User: How does a small protein grip a surface where greasy side chains lie among charges and exposed backbone? The target is a thioredoxin-like [2Fe-2S] ferredoxin from the Bacteroidota/Chlorobiota group.

Target sequence: MSKKYELPSQVVCMCMGSKCRKYNKDYYKDLKDALKKSHLHHQVEILKTDCTGRCKFAPVVCFQPQNRWLIDFSEKEWQKNIQDLFEIKL

Starting 71-residue minibinder: QNYFKPSPGEAAKRRKAFKKFIKRMKKRKIKIYEEIKKEQGGKLSKKEIEEIIKTFVEERIEEWEEKLKQL

Co-folded model of the target and the binder:
Amino acid sequence: MSKKYELPSQVVCMCMGSKCRKYNKDYYKDLKDALKKSHLHHQVEILKTDCTGRCKFAPVVCFQPQNRWLIDFSEKEWQKNIQDLFEIKL
Amino acid sequence: QNYFKPSPGEAAKRRKAFKKFIKRMKKRKIKIYEEIKKEQGGKLSKKEIEEIIKTFVEERIEEWEEKLKQL
């Protein structure tokens, strides 16, 4: 009841440019499903963005309001950051 | 935490997505007001509903608008 009157307090910006999407497409789906299963999907908003396809930095994700960036990260780094920030398992 | 700076083009795209997100939150504010009025209208005055919206919704939108200036 009270949660439906709240707006998201957290944002995950996920780059979906051609090089980033190769990794972030699955990461996005995993995060979206995990947030819904944990009832956090009203508190955490995922924003998909385009990028220029800069391969040295792909994949790229940013967490707000913390201003935490993940670049050129592994699936283990992804999972660890999600577990640390949102206390959910992917 | 790191100090990665996106390119100007990447920054512009993030700002655009964030503006759309804020626009969606403003639309959701209207829906939340209508839902509170429907569910609580017999218990709460219009002024009391507006105070709930200010506390839980408008302040959050203002926080994200301020964050947008930093993106």
């Amino acid at each position: 009841m009270s949660k439906k009157y709240e707006l998201p307090s957290q944002v995950v910006c996920m780059c979906m440019g051609s090089k980033c999407r190769k990794y972030n497409k699955d990461y996005y789906k995993d995060l979206k499903d995990a947030l819904k299963k944990s009832h956090l999907h009203h508190q955490v908003e995922i924003l998909k963005t385009d990028c220029t396809g800069r391969c040295k930095f792909a994949p790229v994700v940013c967490f707000q309001p913390q201003n935490r960036w993940l670049i050129d990260f592994s699936e283990k780094e992804w999972q660890k950051n999600i577990q640390d920030l949102f206390e959910i398992k992917l | 935490q790191n100090y990665f700076k996106p390119s100007p083009g990447e920054a512009a795209k993030r700002r655009k997505a964030f503006k759309k997100f804020i626009k969606r939150m403003k639309k959701r504010k209207i829906k939340i007001y209508e839902e509170i009025k429907k569910e609580q209208g017999g218990k709460l005055s219009k002024k009391e509903i507006e105070e709930i919206i200010k506390t839980f919704v408008e302040e959050r939108i203002e926080e994200w608008e301020e964050k947008l200036k930093q993106l």

Reply: It has to cover nonpolar surface without stranding polar groups. This binder brings a leading loop and two helices to the target's strands and loops. All structures and binding outcomes here are computed predictions, not measurements.

User: What is the expected outcome of the binder mutations R28→W + R60→L?

Reply: Probably much weaker binding. R28 in helix 1 hydrogen-bonds to the backbone of target K4, and R60 in helix 2 to that of target L7 and P8. The variant has no reliable placement. Losing these bonds may matter, but the mutations cannot be judged separately.

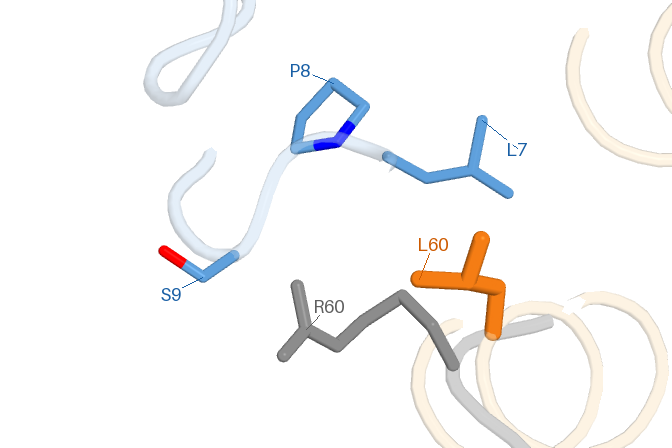
R60→L overlaid on the earlier pose near target L7, P8 and S9, with the old side chain gray, the new orange and target residues blue. Here and below, any dashes link polar atoms that lie close in one sampled model; the description keeps to bonds found in a majority of the models.

User: Is complex formation favoured by V57→T?

Reply: Favoured, the predictions say, so this becomes the working design. Threonine adds a hydroxyl in helix 2 while keeping valine's branched shape and its packing against target L7. Binder R60 gains contact with target P8 and the binder's tip loses contacts, none of which clearly explains the gain.

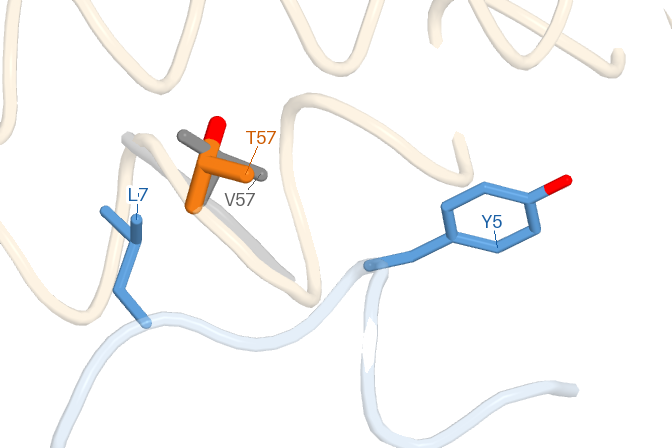
V57→T beside target Y5 and L7.

User: Does I61→W + K67→L improve binding?

Reply: No, a large predicted regression. In helix 2, I61 rests on target L7, while K67 hydrogen-bonds to target Q64 and the backbone of P65. No dependable pose emerges. Crowding by tryptophan or the loss of lysine's bonds could be responsible.

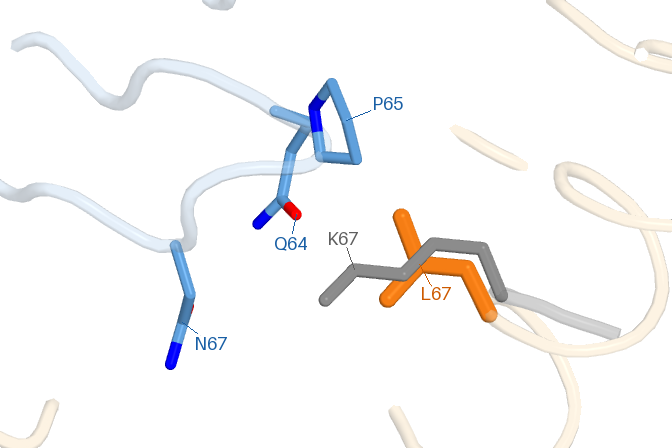
K67→L beside target Q64, P65 and N67.

User: Verdict on E35→P?

Reply: Strongly detrimental in the model. E35 only grazes target Y5, yet the variant cannot be placed with confidence. Proline lacks the backbone NH that a helix needs, so it probably distorts helix 1.

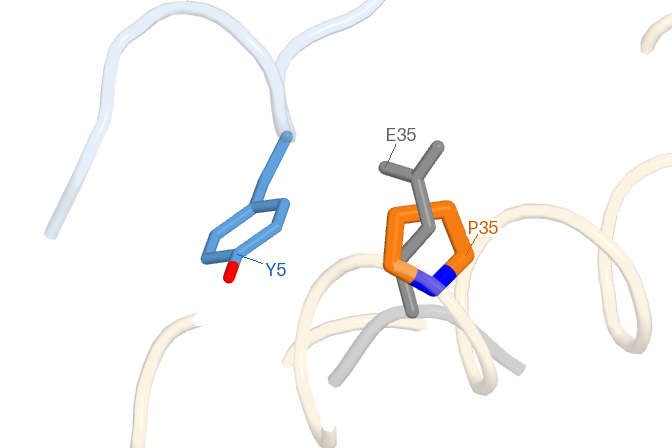
E35→P overlaid on the earlier pose near target Y5.

User: Should E10→R + R24→D count as a gain of binding?

Reply: No, it is predicted to lose heavily. In helix 1, E10 lies loosely by target T52, G53 and R54, and R24 forms a salt bridge with target E45. The variant's pose is uncertain. Both reversals could bring like charges together, though neither is tested alone.

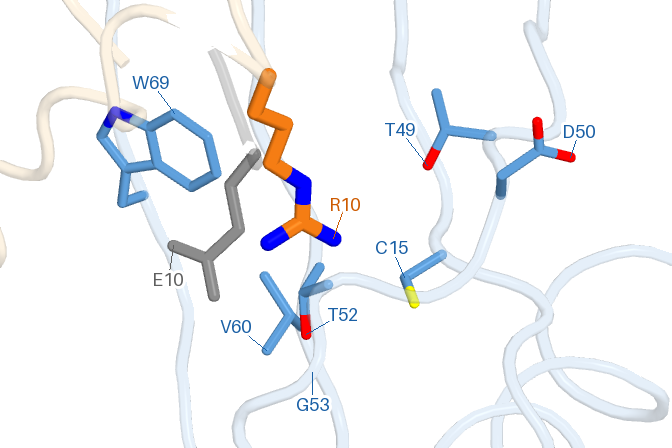
E10→R overlaid on the earlier pose near target T49, D50, T52 and G53.

User: With W64→M, is binding tightened or loosened?

Reply: Greatly loosened, by the look of the prediction. W64 in helix 2 hydrogen-bonds to the backbone of target P8 and lies against target S9, Q10, V11, Q64 and P65. Methionine offers neither a broad ring nor a side-chain donor, which may be why no firm pose results.

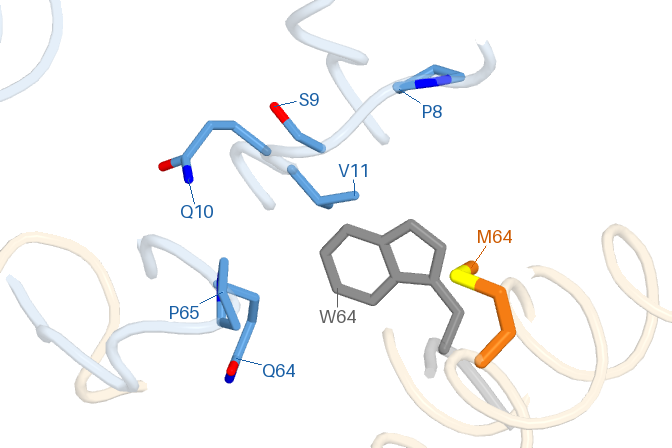
W64→M overlaid on the earlier pose near target P8, V11, Q64 and P65.

User: What outcome is expected for F4→E?

Reply: Probably sharply diminished binding. F4, in the leading loop, nestles against target F57, W69 and I71. With glutamate, the complex is no longer convincingly modelled, plausibly because a charge is costly to bury on this hydrophobic patch.

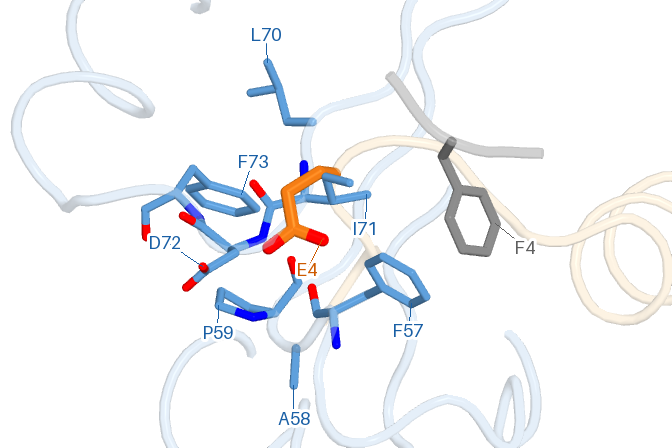
F4→E overlaid on the earlier pose near target F57 and I71.

User: Does S7→A + F21→Y favour the complex?

Reply: It is strongly disfavoured in the model. Loop residue 7 goes from brushing target R54 to packing against it. In helix 1, residue 21 keeps target V11, E45 and L47 but loses P8, while binder F18 loses target L47 and binder F4 loses target W69. The added hydroxyl may disturb the packing, though alanine could contribute.

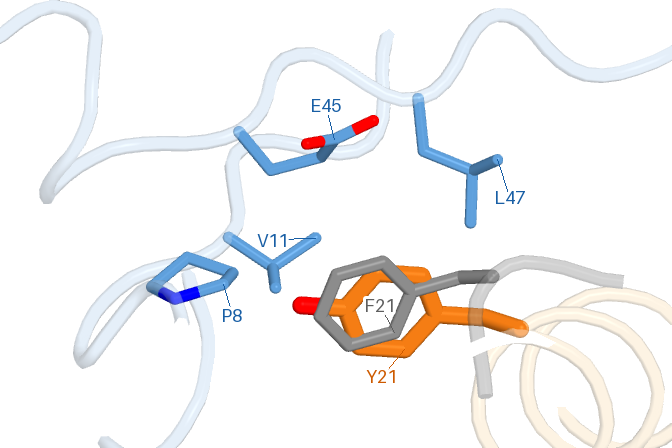
F21→Y beside target P8, V11, E45 and L47.

User: Is F18→G an improvement?

Reply: No, a severe regression is predicted. F18 reaches from helix 1 to target V11, C13, L47 and Q64, and the variant has no trustworthy pose. Glycine likely leaves a cavity and destabilizes the helix too.

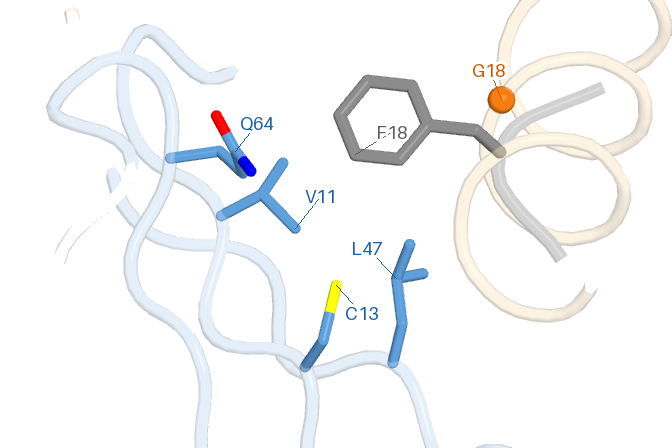
F18→G overlaid on the earlier pose near target V11, C13, L47 and Q64.

User: And the verdict on W64→Y?

Reply: Detrimental, as predicted binding falls. Tyrosine keeps the hydrogen bond to the backbone of target P8 but loses tryptophan's packing, and binder K67 loses its bond to target Q64. Since methionine fares worse still, both the donor and the large ring seem to matter.

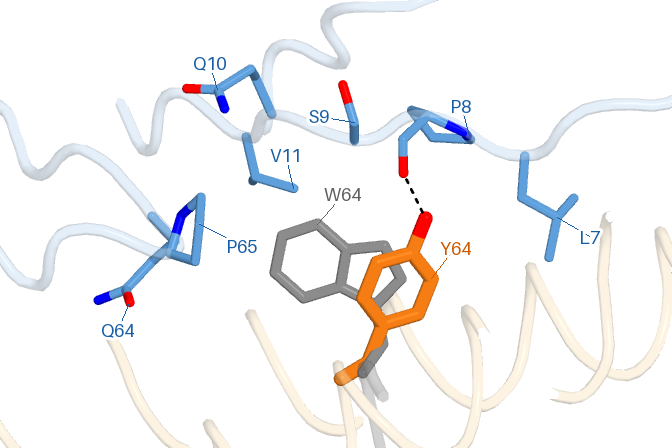
W64→Y beside target P8, V11, Q64 and P65.

User: Is E10→Q + K67→F a gain-of-binding variant?

Reply: Yes, it gains predicted binding and becomes the working design. Binder Q10 settles against target T52. F67 trades lysine's hydrogen bonds for packing on target Q64 and P65, and binder F56 gains a backbone bond to target L7. A ring may suit proline's nonpolar face, but this trial alone cannot assign credit.

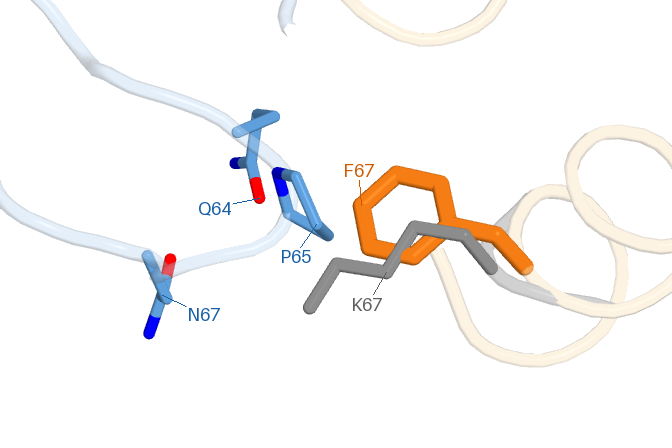
K67→F beside target Q64, P65 and N67.

User: Does F4→Y tighten or loosen binding?

Reply: Seemingly neither in the model, so F4 stays. Tyrosine covers the same target residues, F57, W69 and I71, although binder R14 slips off target C13. The patch appears to accept either ring.

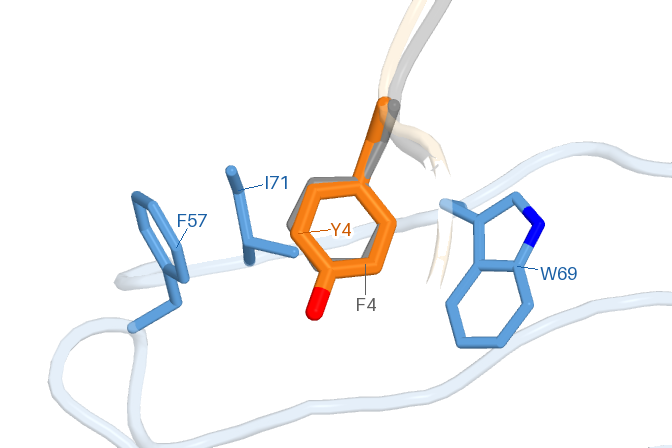
F4→Y beside target F57, W69 and I71.

User: What is expected of R60→N?

Reply: Probably far weaker binding. R60 hydrogen-bonds to the backbone of target L7 and lies along target L7, P8 and S9. The variant finds no convincing placement. Asparagine is polar too, but perhaps lacks the reach or the positive charge.

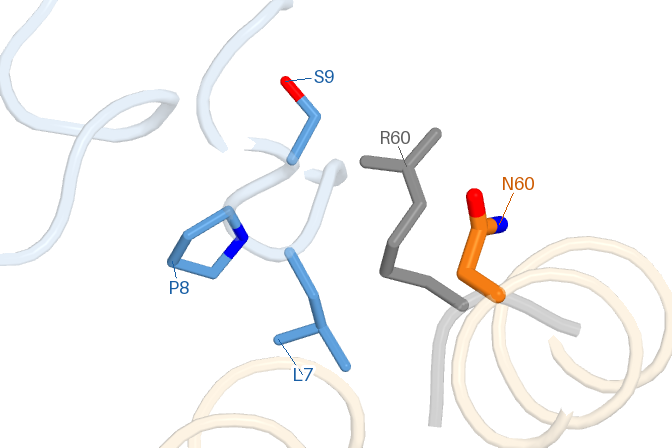
R60→N overlaid on the earlier pose near target L7, P8 and S9.

User: Is the complex favoured or disfavoured by Q10→E?

Reply: Neither; predicted binding is about the same, and binder Q10 stays. The restored glutamate keeps contact with target T52 and adds a salt bridge to target R54, with no net benefit. This suggests that K67→F supplies most of the earlier pair's gain.

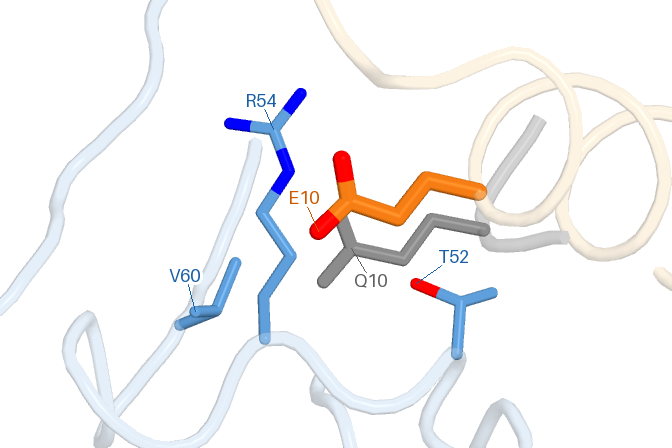
Q10→E beside target T52, R54 and V60.

User: Does R14→L + R28→F improve on the working design?

Reply: No, the model shows a regression. In helix 1, L14 keeps target C13 and W69 and adds C62. F28 keeps target L7 but loses the salt bridge that R28 makes with target E45 in the working design. Binder F56 also loses its backbone bond to target L7. These polar losses may outweigh the extra packing, but neither mutation is isolated.

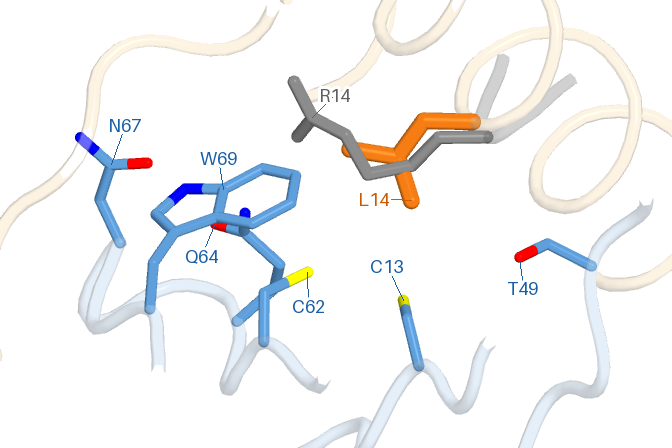
R14→L beside target C13, C62 and W69.

User: Verdict on F56→I?

Reply: Neutral by prediction, so F56 stays. This helix 2 residue lies against target Y5 and E6 and has a backbone bond to target L7, whereas isoleucine only skims Y5 and L7. Those contacts appear dispensable.

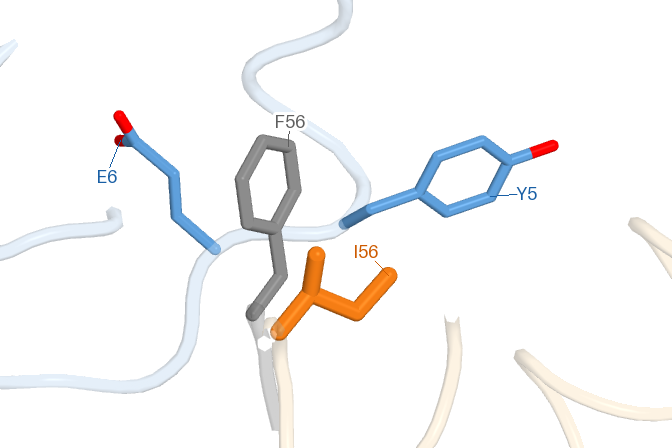
F56→I beside target Y5 and E6.

User: Does Q1→F + S7→E gain binding?

Reply: No, it loses predicted binding. Binder Q1 brushes target W69, L70 and I71, but F1 finds no lasting partner. Residue 7 moves from target R54 to a backbone bond with target G53. The pose shifts, pulling binder P6 off target W69 and binder R14 off target C13. That rearrangement may be the cost, whichever mutation drives it.

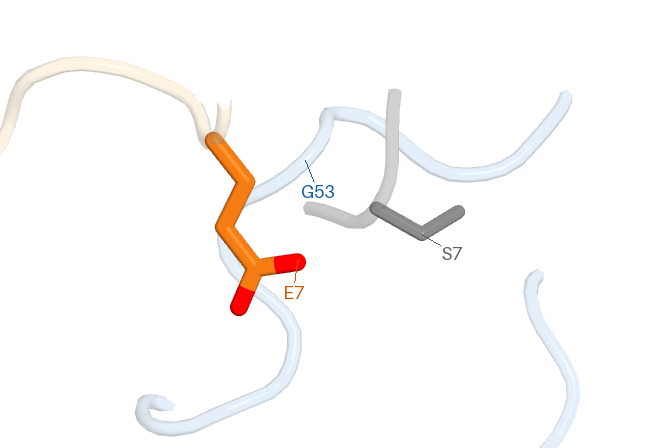
S7→E beside target G53, with the old binder overlaid on the new pose.

User: With P6→Y + R60→W, is binding tighter or looser?

Reply: Much looser, going by the prediction. Loop residue P6 rests on target W69, R60 bonds to the backbone of target L7, and the variant has no credible pose. Losing R60 could suffice, given the asparagine result, so the effect of P6→Y is unknown.

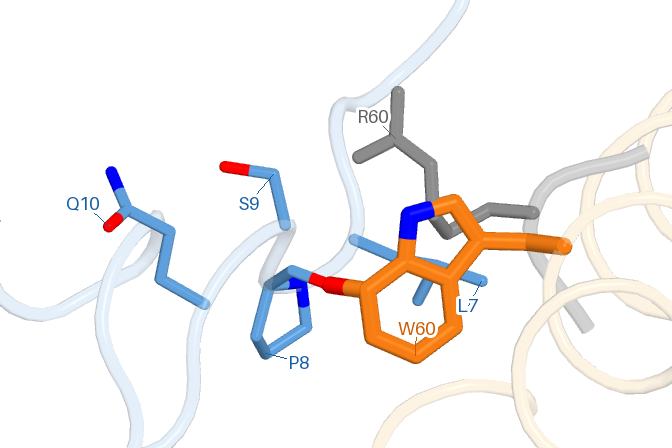
R60→W beside target L7, P8, S9 and Q10.

User: What outcome is expected for E63→N?

Reply: Probably improved binding, and it becomes the working design. Neither side chain at this helix 2 position makes steady contact with the target. However, binder R60 gains a salt bridge with target E6, and binder Q40 a hydrogen bond with target Y5. Removing a nearby negative charge may free R60 to pair with the target.

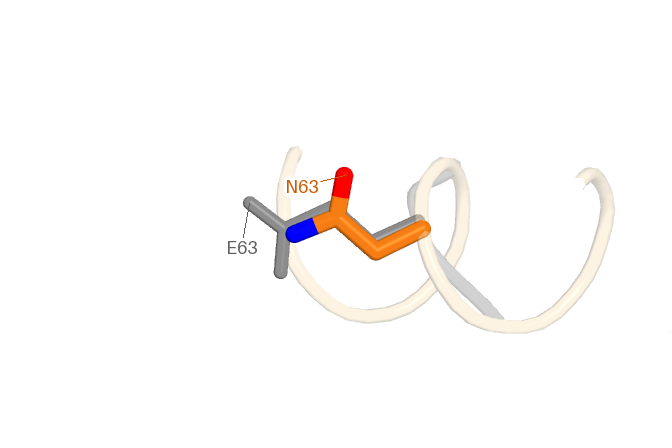
E63→N, with no target residue close enough to be drawn.

User: Which design is best overall?

Reply: The one carrying E10→Q + V57→T + E63→N + K67→F. Its modelled interface is confident, and it is predicted to bind far better than the start.

Its sequence: QNYFKPSPGQAAKRRKAFKKFIKRMKKRKIKIYEEIKKEQGGKLSKKEIEEIIKTFTEERIENWEEFLKQL

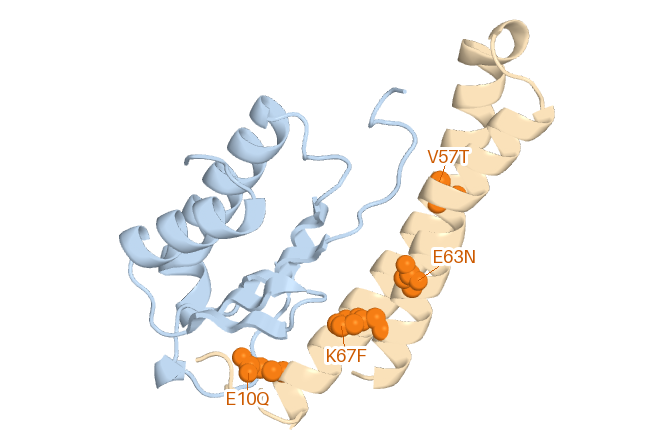
The final complex, with the target pale blue, the binder pale orange and side chains that differ from the start as orange spheres.

User: What does this target want from a binder?

Reply: The predictions favour aromatic rings on its nonpolar patches: binder F4 or Y4 over target F57, W69 and I71; binder F18, and probably F21, over target V11 and L47; and binder F67 against target P65. At binder position 64 they favour tryptophan, which combines broad packing with a backbone hydrogen bond.

Along target E6 to S9, they favour the long, positive binder R60, with a small T57 and a neutral N63 nearby. Binder R24, paired with target E45, and R28 look worth keeping, though the evidence comes only from double mutations. Binder positions 10 and 56 show some latitude.

They disfavour a negative charge at binder position 4, stripping or shrinking the rings at 18 and 64, replacing R60, and putting proline within helix 1.